Designing a minibinder against a putative quinol monooxygenase

How does a small helical protein hold on to a stretch of beta sheet where nonpolar side chains lie beside charged loops? It has to displace water from the first without leaving the second short of polar partners. Here the sheet belongs to a putative quinol monooxygenase from Acetobacter, and the binder has 65 residues.

Target sequence: MIIRRRSIASLFGLSFLFLLRTPSASSKDREQLPRYYKVVQYFATAESFNPFLDACRENADASSKEHGILGFSFFAAPATPFSLTVIETYKDQLSSKEHMNTEHFKKFIENLKRLQIKRTVIEGSDFHLIDDKSTN

Starting binder: QEKVDFSGMSVQQLARYAKQVAGDEERLKQLESHLEKRIKTASPQEQYKIRIILAIVRAELKALQ

Backbone model:
């Protein structure tokens, strides 16, 4: 299982700990705005997967300094080799736009293009992915 | 404090609960602990949804720090 290798566990452990432990610096300005979420799926190949994970680590490390990011959660499905799902949580939509304007995000996108990583994104303030017509 | 029995709640009910208890560290931690256990036996489709709820819960916990 490539996803369960030591390097992936290190990325999850390190990135989660940094993101979860950074001081909240944005509590003063954006009270009451809805959170903003992204669910991003990445698809690599056997050859590109390790360089892709390195790019993810670099982006996550730099992103942990952004006051508007509440966290990145990484997972992979065993049935989908060389893939990664990231749930990105932002204080608000403006924070997600600020993230996209950073130099580390632009570098990350350039790395994705060079490595030919495919991605899909679902995003919003309402969480349609969980909310359905089922009640109780 | 009231202890909530999460075992009978659907994933949709858990997502709504997470929104309802934003700002309540104790209830958020109880939900996080439950979801970390539940994901181990969930179907792949439910695991995906549980991971989204976990990300929401952990984001709210981070916002309280």
């Amino acid at each position: 299982m490539i996803i369960r290798r030591r390097s992936i566990a290190s990325l999850f452990g390190l990135s989660f700990l940094f993101l979860l432990r950074t001081p909240s610096a944005s509590s003063k300005d954006r009270e009451q705005l809805p959170r903003y979420y992204k669910v991003v799926q990445y698809f690599a190949t056997a050859e590109s997967f390790n360089p892709f994970l390195d790019a993810c680590r670099e982006n996550a490390d730099a992103s942990s300094k952004e006051h508007g990011i509440l966290g990145f959660s990484f997972f992979a499905a065993p049935a989908t080799p060389f893939s990664l799902t990231v749930i990105e949580t932002y204080k608000d939509q403006l924070s997600s736009k600020e993230h996209m304007n950073t130099e580390h995000f632009k570098k990350f996108i350039e790395n994705l293009k060079r490595l030919q990583i495919k991605r899909t994104v679902i995003e919003g303030s309402d969480f349609h992915l969980i909310d359905d017509k089922s009640t109780n | 404090q009231e202890k909530v029995d999460f075992s009978g709640m659907s994933v949709q009910q858990l997502a709504r609960y997470a929104k309802q208890v934003a700002g309540d560290e104790e209830r958020l931690k109880q939900l996080e602990s439950h979801l970390e256990k539940r994901i181990k036996t969930a179907s792949p489709q439910e695991q995906y949804k549980i991971r989204i709820i976990l990300a929401i819960v952990r984001a709210e916990l981070k916002a309280l720090q």

All structures and all effects of sequence changes are computed predictions, not measurements. Replacements are always in the binder. Each design is built on and compared with the incumbent, the best design so far.

Q: Binder A15 touches target I130, I56 rests on target Y37 and F127, and K62 on target L70. How do A15S, I56M and K62P look for binding?

A: Poor; predicted binding deteriorates sharply, and no reliable complex emerges. Proline may disrupt helix 3, though its effect is not isolated.

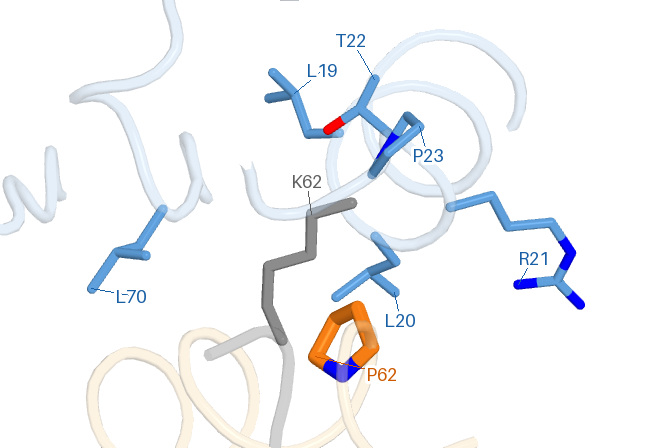
K62P overlaid on the earlier pose near target L70 and L19 to P23, with the old side chain gray, the new one orange and target residues blue. In every panel, a dashed line is a polar contact in that particular model; the text follows the consensus of the predictions, so the two can differ.

Q: Binder Q13 has no steady target contact, while R51 lies against target F75. Should Q13Y and R51V go into affinity maturation?

A: No; they are predicted to undermine binding. The binder shifts, with V51 touching target F75 and I87 and Y13 still unengaged. These contacts do not explain the loss.

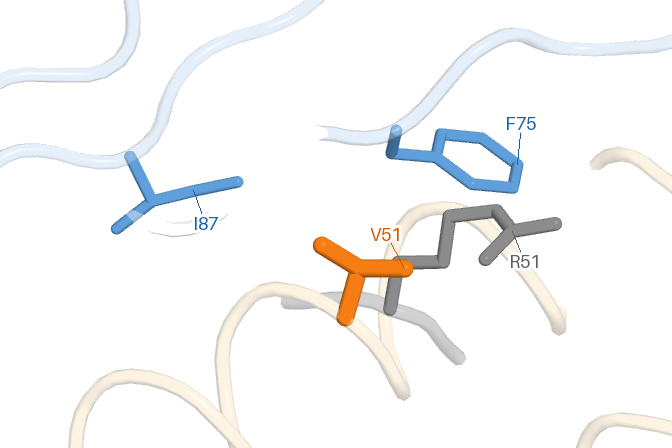
R51V beside target F75 and I87.

Q: Binder R51 meets target F75, I56 meets target Y37 and F127, and E60 forms a salt bridge with target R35. Would you keep or drop R51H, I56L and E60V?

A: Drop them; modelled binding suffers badly, with no dependable pose. Valine cannot preserve the salt bridge, one plausible cause among the three changes.

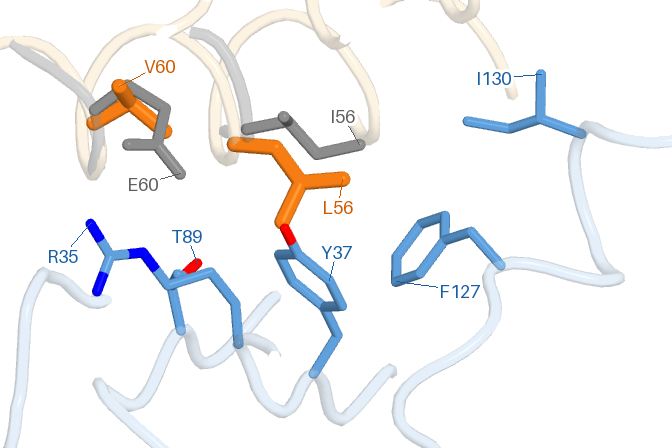
I56L and E60V overlaid on the earlier pose near target R35, Y37 and F127.

Q: Binder I53 grazes target I130, and K62 touches target L70. Would a design with I53R and K62F lose grip?

A: Yes, its predicted grip loosens greatly. F62 still reaches target L70, but the binder moves, R53 finds no steady partner and A15 leaves target I130. Arginine may fit poorly where a nonpolar side chain sat.

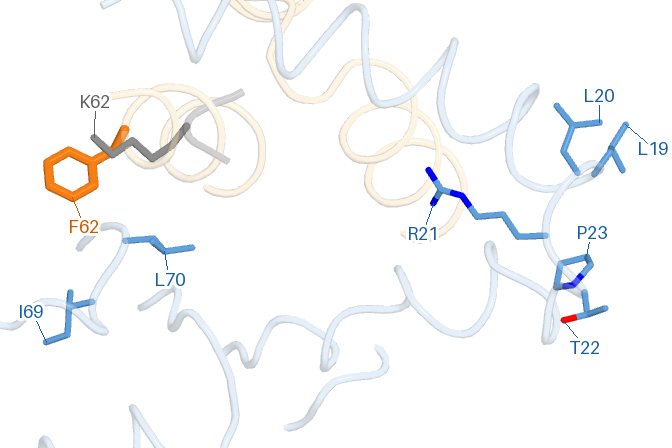
K62F near target I69, L70 and L19 to P23.

Q: Binder R16 has no steady partner, I56 contacts target Y37 and F127, and K62 contacts target L70. True or false: R16H, I56D and K62E change binding very little.

A: False; computed binding deteriorates severely, and the binder cannot be placed with confidence. Burying aspartate's charge against aromatic rings is a likely cost.

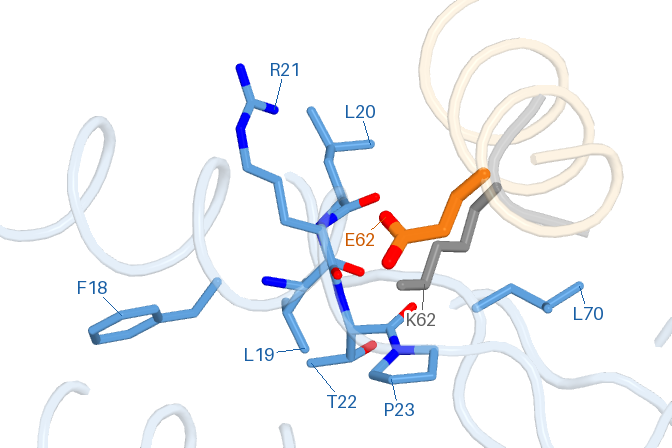
K62E overlaid on the earlier pose near target L70 and F18 to P23.

Q: Binder V11 brushes target I130, R51 touches target F75, and E60 pairs with target R35. How do V11A, R51S and E60D look?

A: Poor; predicted binding falls steeply, leaving the pose uncertain. All three side chains shorten, so they may no longer reach their partners.

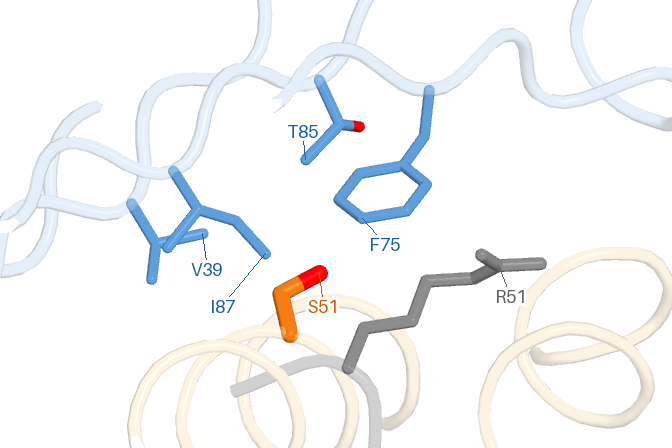
R51S with target V39, F75, T85 and I87.

Q: Binder A15 and I52 both touch target I130, and I52 also meets target I87. Should A15K and I52E go forward?

A: No; they are expected to undermine binding severely, and no convincing complex forms. Both put charges against nonpolar surface, which probably cannot repay the cost of stripping away their water.

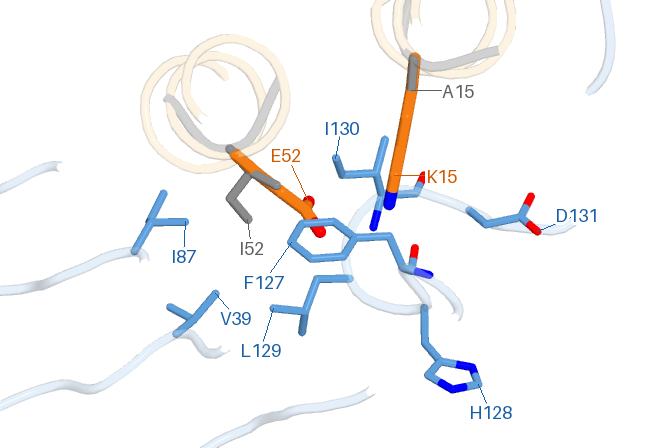
I52E and A15K overlaid on the earlier pose near target V39, I87, F127 and I130.

Q: Binder R16 is unengaged, Y48 skims target V39 and L129, and R51 rests on target F75. Would you keep or drop R16L, Y48V and R51Y?

A: Drop them; predicted binding suffers heavily. The binder adopts a different pose, with V48 and Y51 on target F75 and L16 unengaged. The contacts offer no clear reason, though every design replacing R51 so far fares worse.

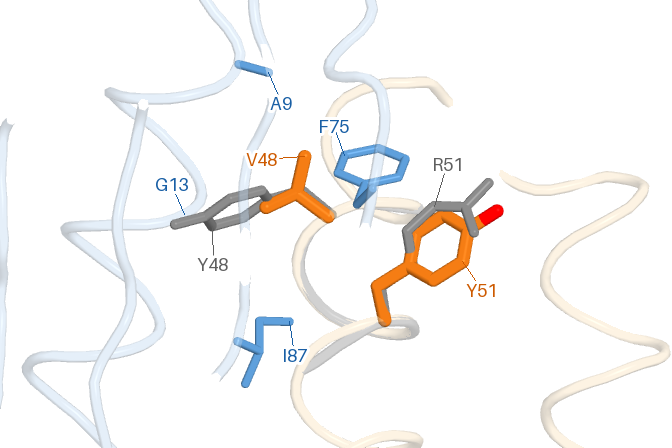
Y48V and R51Y near target F75 and I87, with the old binder overlaid on the new pose.

Q: Binder A15 sits against target I130, and Y48 only brushes target V39 and L129. Would A15I and Y48F loosen the grip?

A: No, the modelled grip tightens, and this design becomes the incumbent. In a shifted pose, I15 meets target F127, F48 meets target F75, and binder K19 gains a salt bridge with target D126. A larger aliphatic group and a ring without its hydroxyl plausibly suit these phenylalanines, but neither replacement can be credited alone.

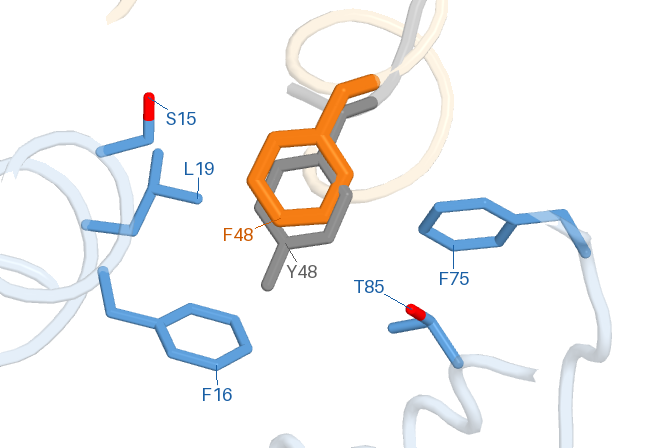
Y48F near target F75 and T85, with the old binder overlaid on the new pose.

Q: Binder K19 now pairs with target D126, and I52 touches target I87 and F127. True or false: K19L and I52M change binding very little.

A: False; predicted binding is far weaker, with no trustworthy pose. Leucine forfeits the salt bridge, and flexible methionine may fit less snugly than isoleucine.

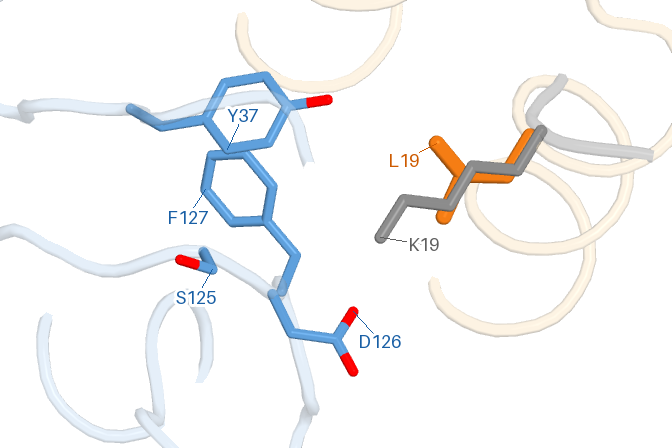
K19L overlaid on the earlier pose near target Y37, S125, D126 and F127.

Q: Neither binder E26, in helix 2, nor I53, in helix 3, steadily touches the target. How do E26A and I53V look?

A: Promising: predicted binding improves, and both join the incumbent. The pose shifts, yet neither new residue engages the target, so the benefit is presumably indirect.

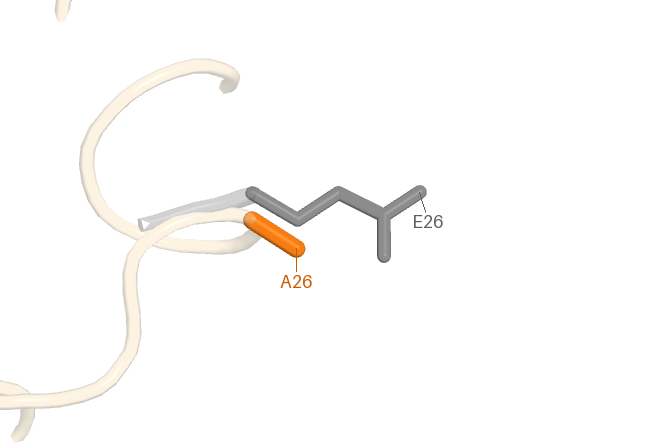
E26A, with no target residue close enough to draw.

Q: Binder D24, in a loop, and K37, in helix 2, lack steady target contacts. Should D24N and K37E go into affinity maturation?

A: Optional; computed binding seems unaffected, and the incumbent stays. Both remain off the interface, probably why their charge changes are tolerated.

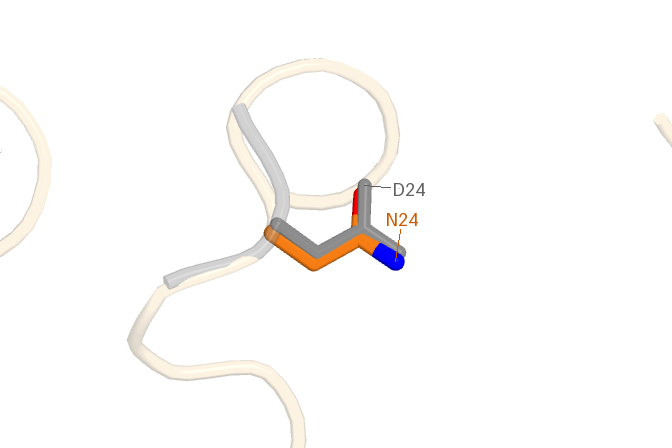
D24N, with no target residue in drawing range.

Q: Binder L14, in helix 1, and S33 and H34, in helix 2, have no steady target partners. Would you keep or drop L14A, S33A and H34Y?

A: Drop them; predicted binding suffers greatly. None engages the target, although a shift brings binder F48 onto target T85. The contacts leave this loss unexplained.

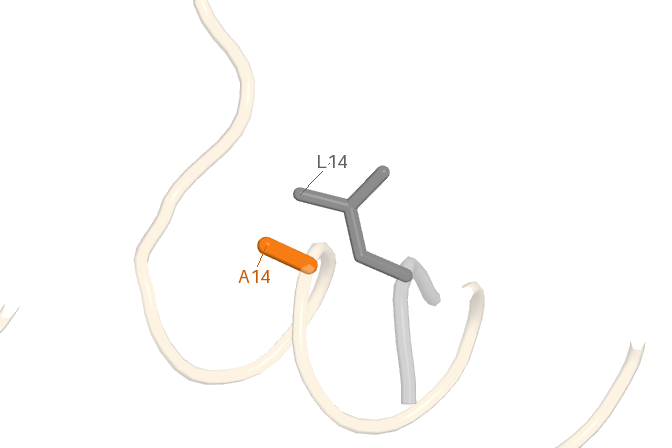
L14A, with no target residue near enough to show.

Q: Binder Q13 and K37 both lie outside the interface. Would Q13E and K37E cost any grip?

A: No, the predicted grip stays about the same, and the incumbent stands. Neither glutamate finds a target partner, and both likely face water.

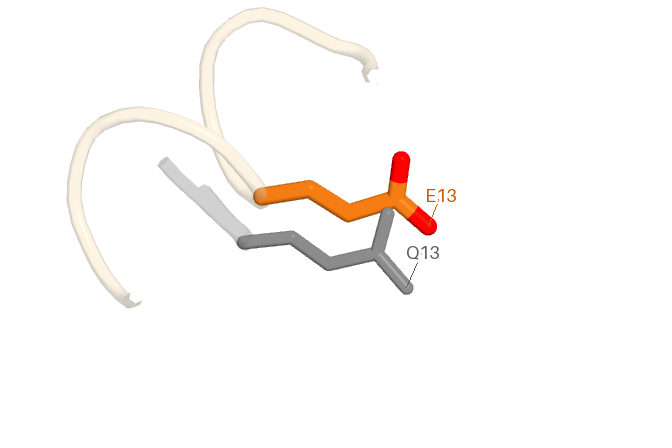
Q13E, with no target residue close enough to appear.

Q: Binder L14 and Q20, in helix 1, and L61, in helix 3, make no steady target contact. True or false: L14A, Q20K and L61M change binding very little.

A: False; modelled binding improves, giving a new incumbent. The replaced positions stay off the target, but the binder shifts. Its V11 and Q12 gain target I122, and Q12 also gains target F127, while I52 and I56 release that ring and K62 leaves target L70. Repacking between helices may be responsible. L14A appears in both a loss and a gain, so its companions seem to matter.

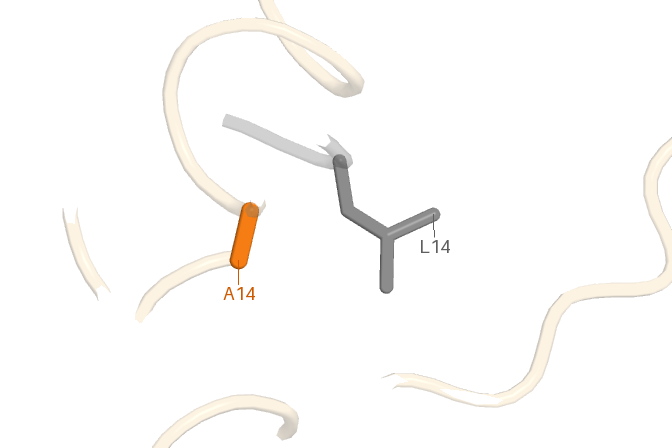
L14A, with the old binder overlaid on the new pose and no target residue in range.

Q: Binder Q12 touches target I122 and F127, while K19 lies on target Y37 and hydrogen-bonds to the backbone of target S125. How do Q12S and K19Y look?

A: Poor; predicted binding drops sharply, with no reliable placement. Serine probably lacks glutamine's reach, and rigid tyrosine may be unable to reproduce lysine's hydrogen bond.

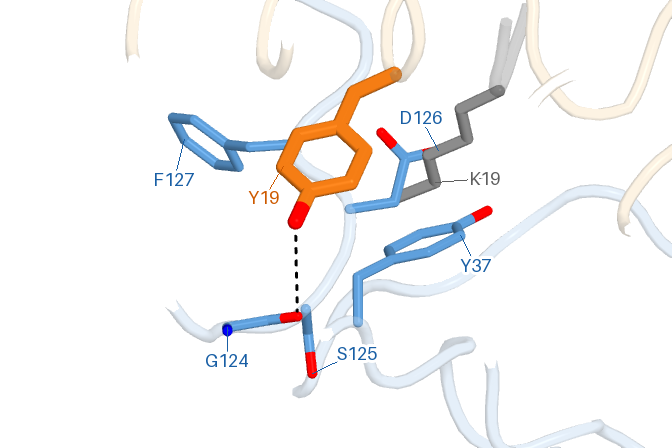
K19Y near target Y37 and G124 to F127.

Q: Binder K19 engages target Y37 and S125, and A63 touches target L70. Should K19R and A63E go forward?

A: No; they are predicted to undermine binding badly. R19 touches target Y37 and forms a salt bridge with target D126, but also presses against the like-charged target R35. E63 stays on target L70. Binder Q12 and I15 trade target F127 for L129, and binder I56 loses target I87. Repulsion, a carboxylate against leucine, or both may outweigh the new bridge.

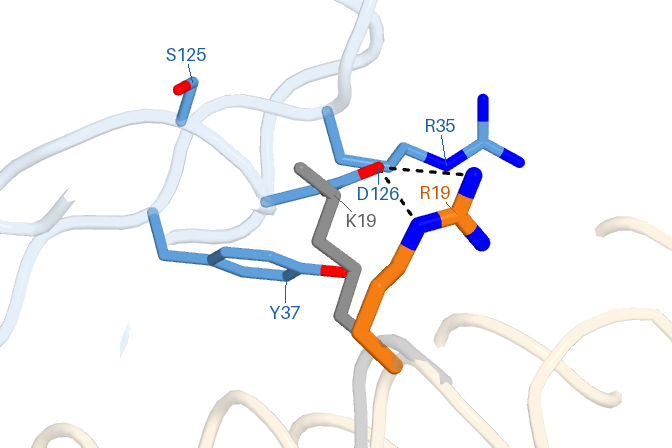
K19R with target R35, Y37, S125 and D126.

The best design carries L14A, A15I, Q20K, E26A, Y48F, I53V and L61M. Its interface is confidently modelled, and its predicted binding is far better than the starting binder's.

Final sequence: QEKVDFSGMSVQQAIRYAKKVAGDEARLKQLESHLEKRIKTASPQEQFKIRIVLAIVRAEMKALQ

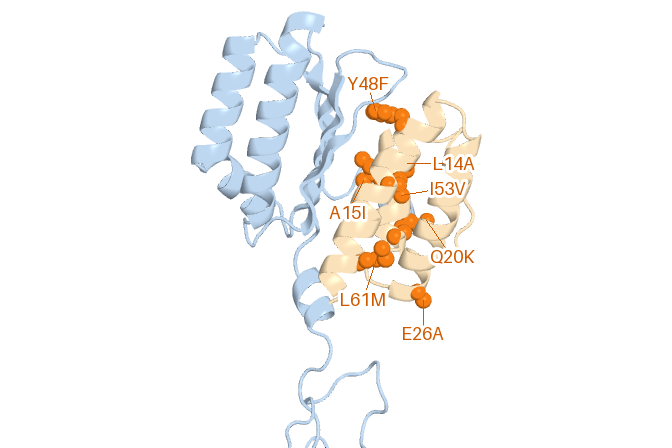
The whole final complex, with the target pale blue, the binder pale orange and side chains that differ from the start as orange spheres.

The predictions favor a largely nonpolar face of helix 3 on the target's strands. Position 48 suits phenylalanine, against target Q41, F75 and T85. Isoleucine suits 52, on target V39, F75 and I87, and 56, on target Y37 and I87. Alanines at 55, 59 and 63 fit closely over target I87, T89 and L70. Long charged side chains complete this face, with R51 on target F75, and E60 bridging to target R35 and hydrogen-bonding to target Y37.

In helix 1, the predictions favor isoleucine at 15, against target Y37 and F127, and lysine at 19, reaching the backbone of target S125. Binder V11, Q12 and R16 extend the contact across target I122, F127 and L129.

They disfavor charges at 15, 52, 56 and 63, proline in helix 3, and replacing binder K19, R51 or E60. Because the replacements come in groups, these preferences are inferences. Positions off the interface also deserve care, since changing them can move the binder and raise or lower its predicted affinity.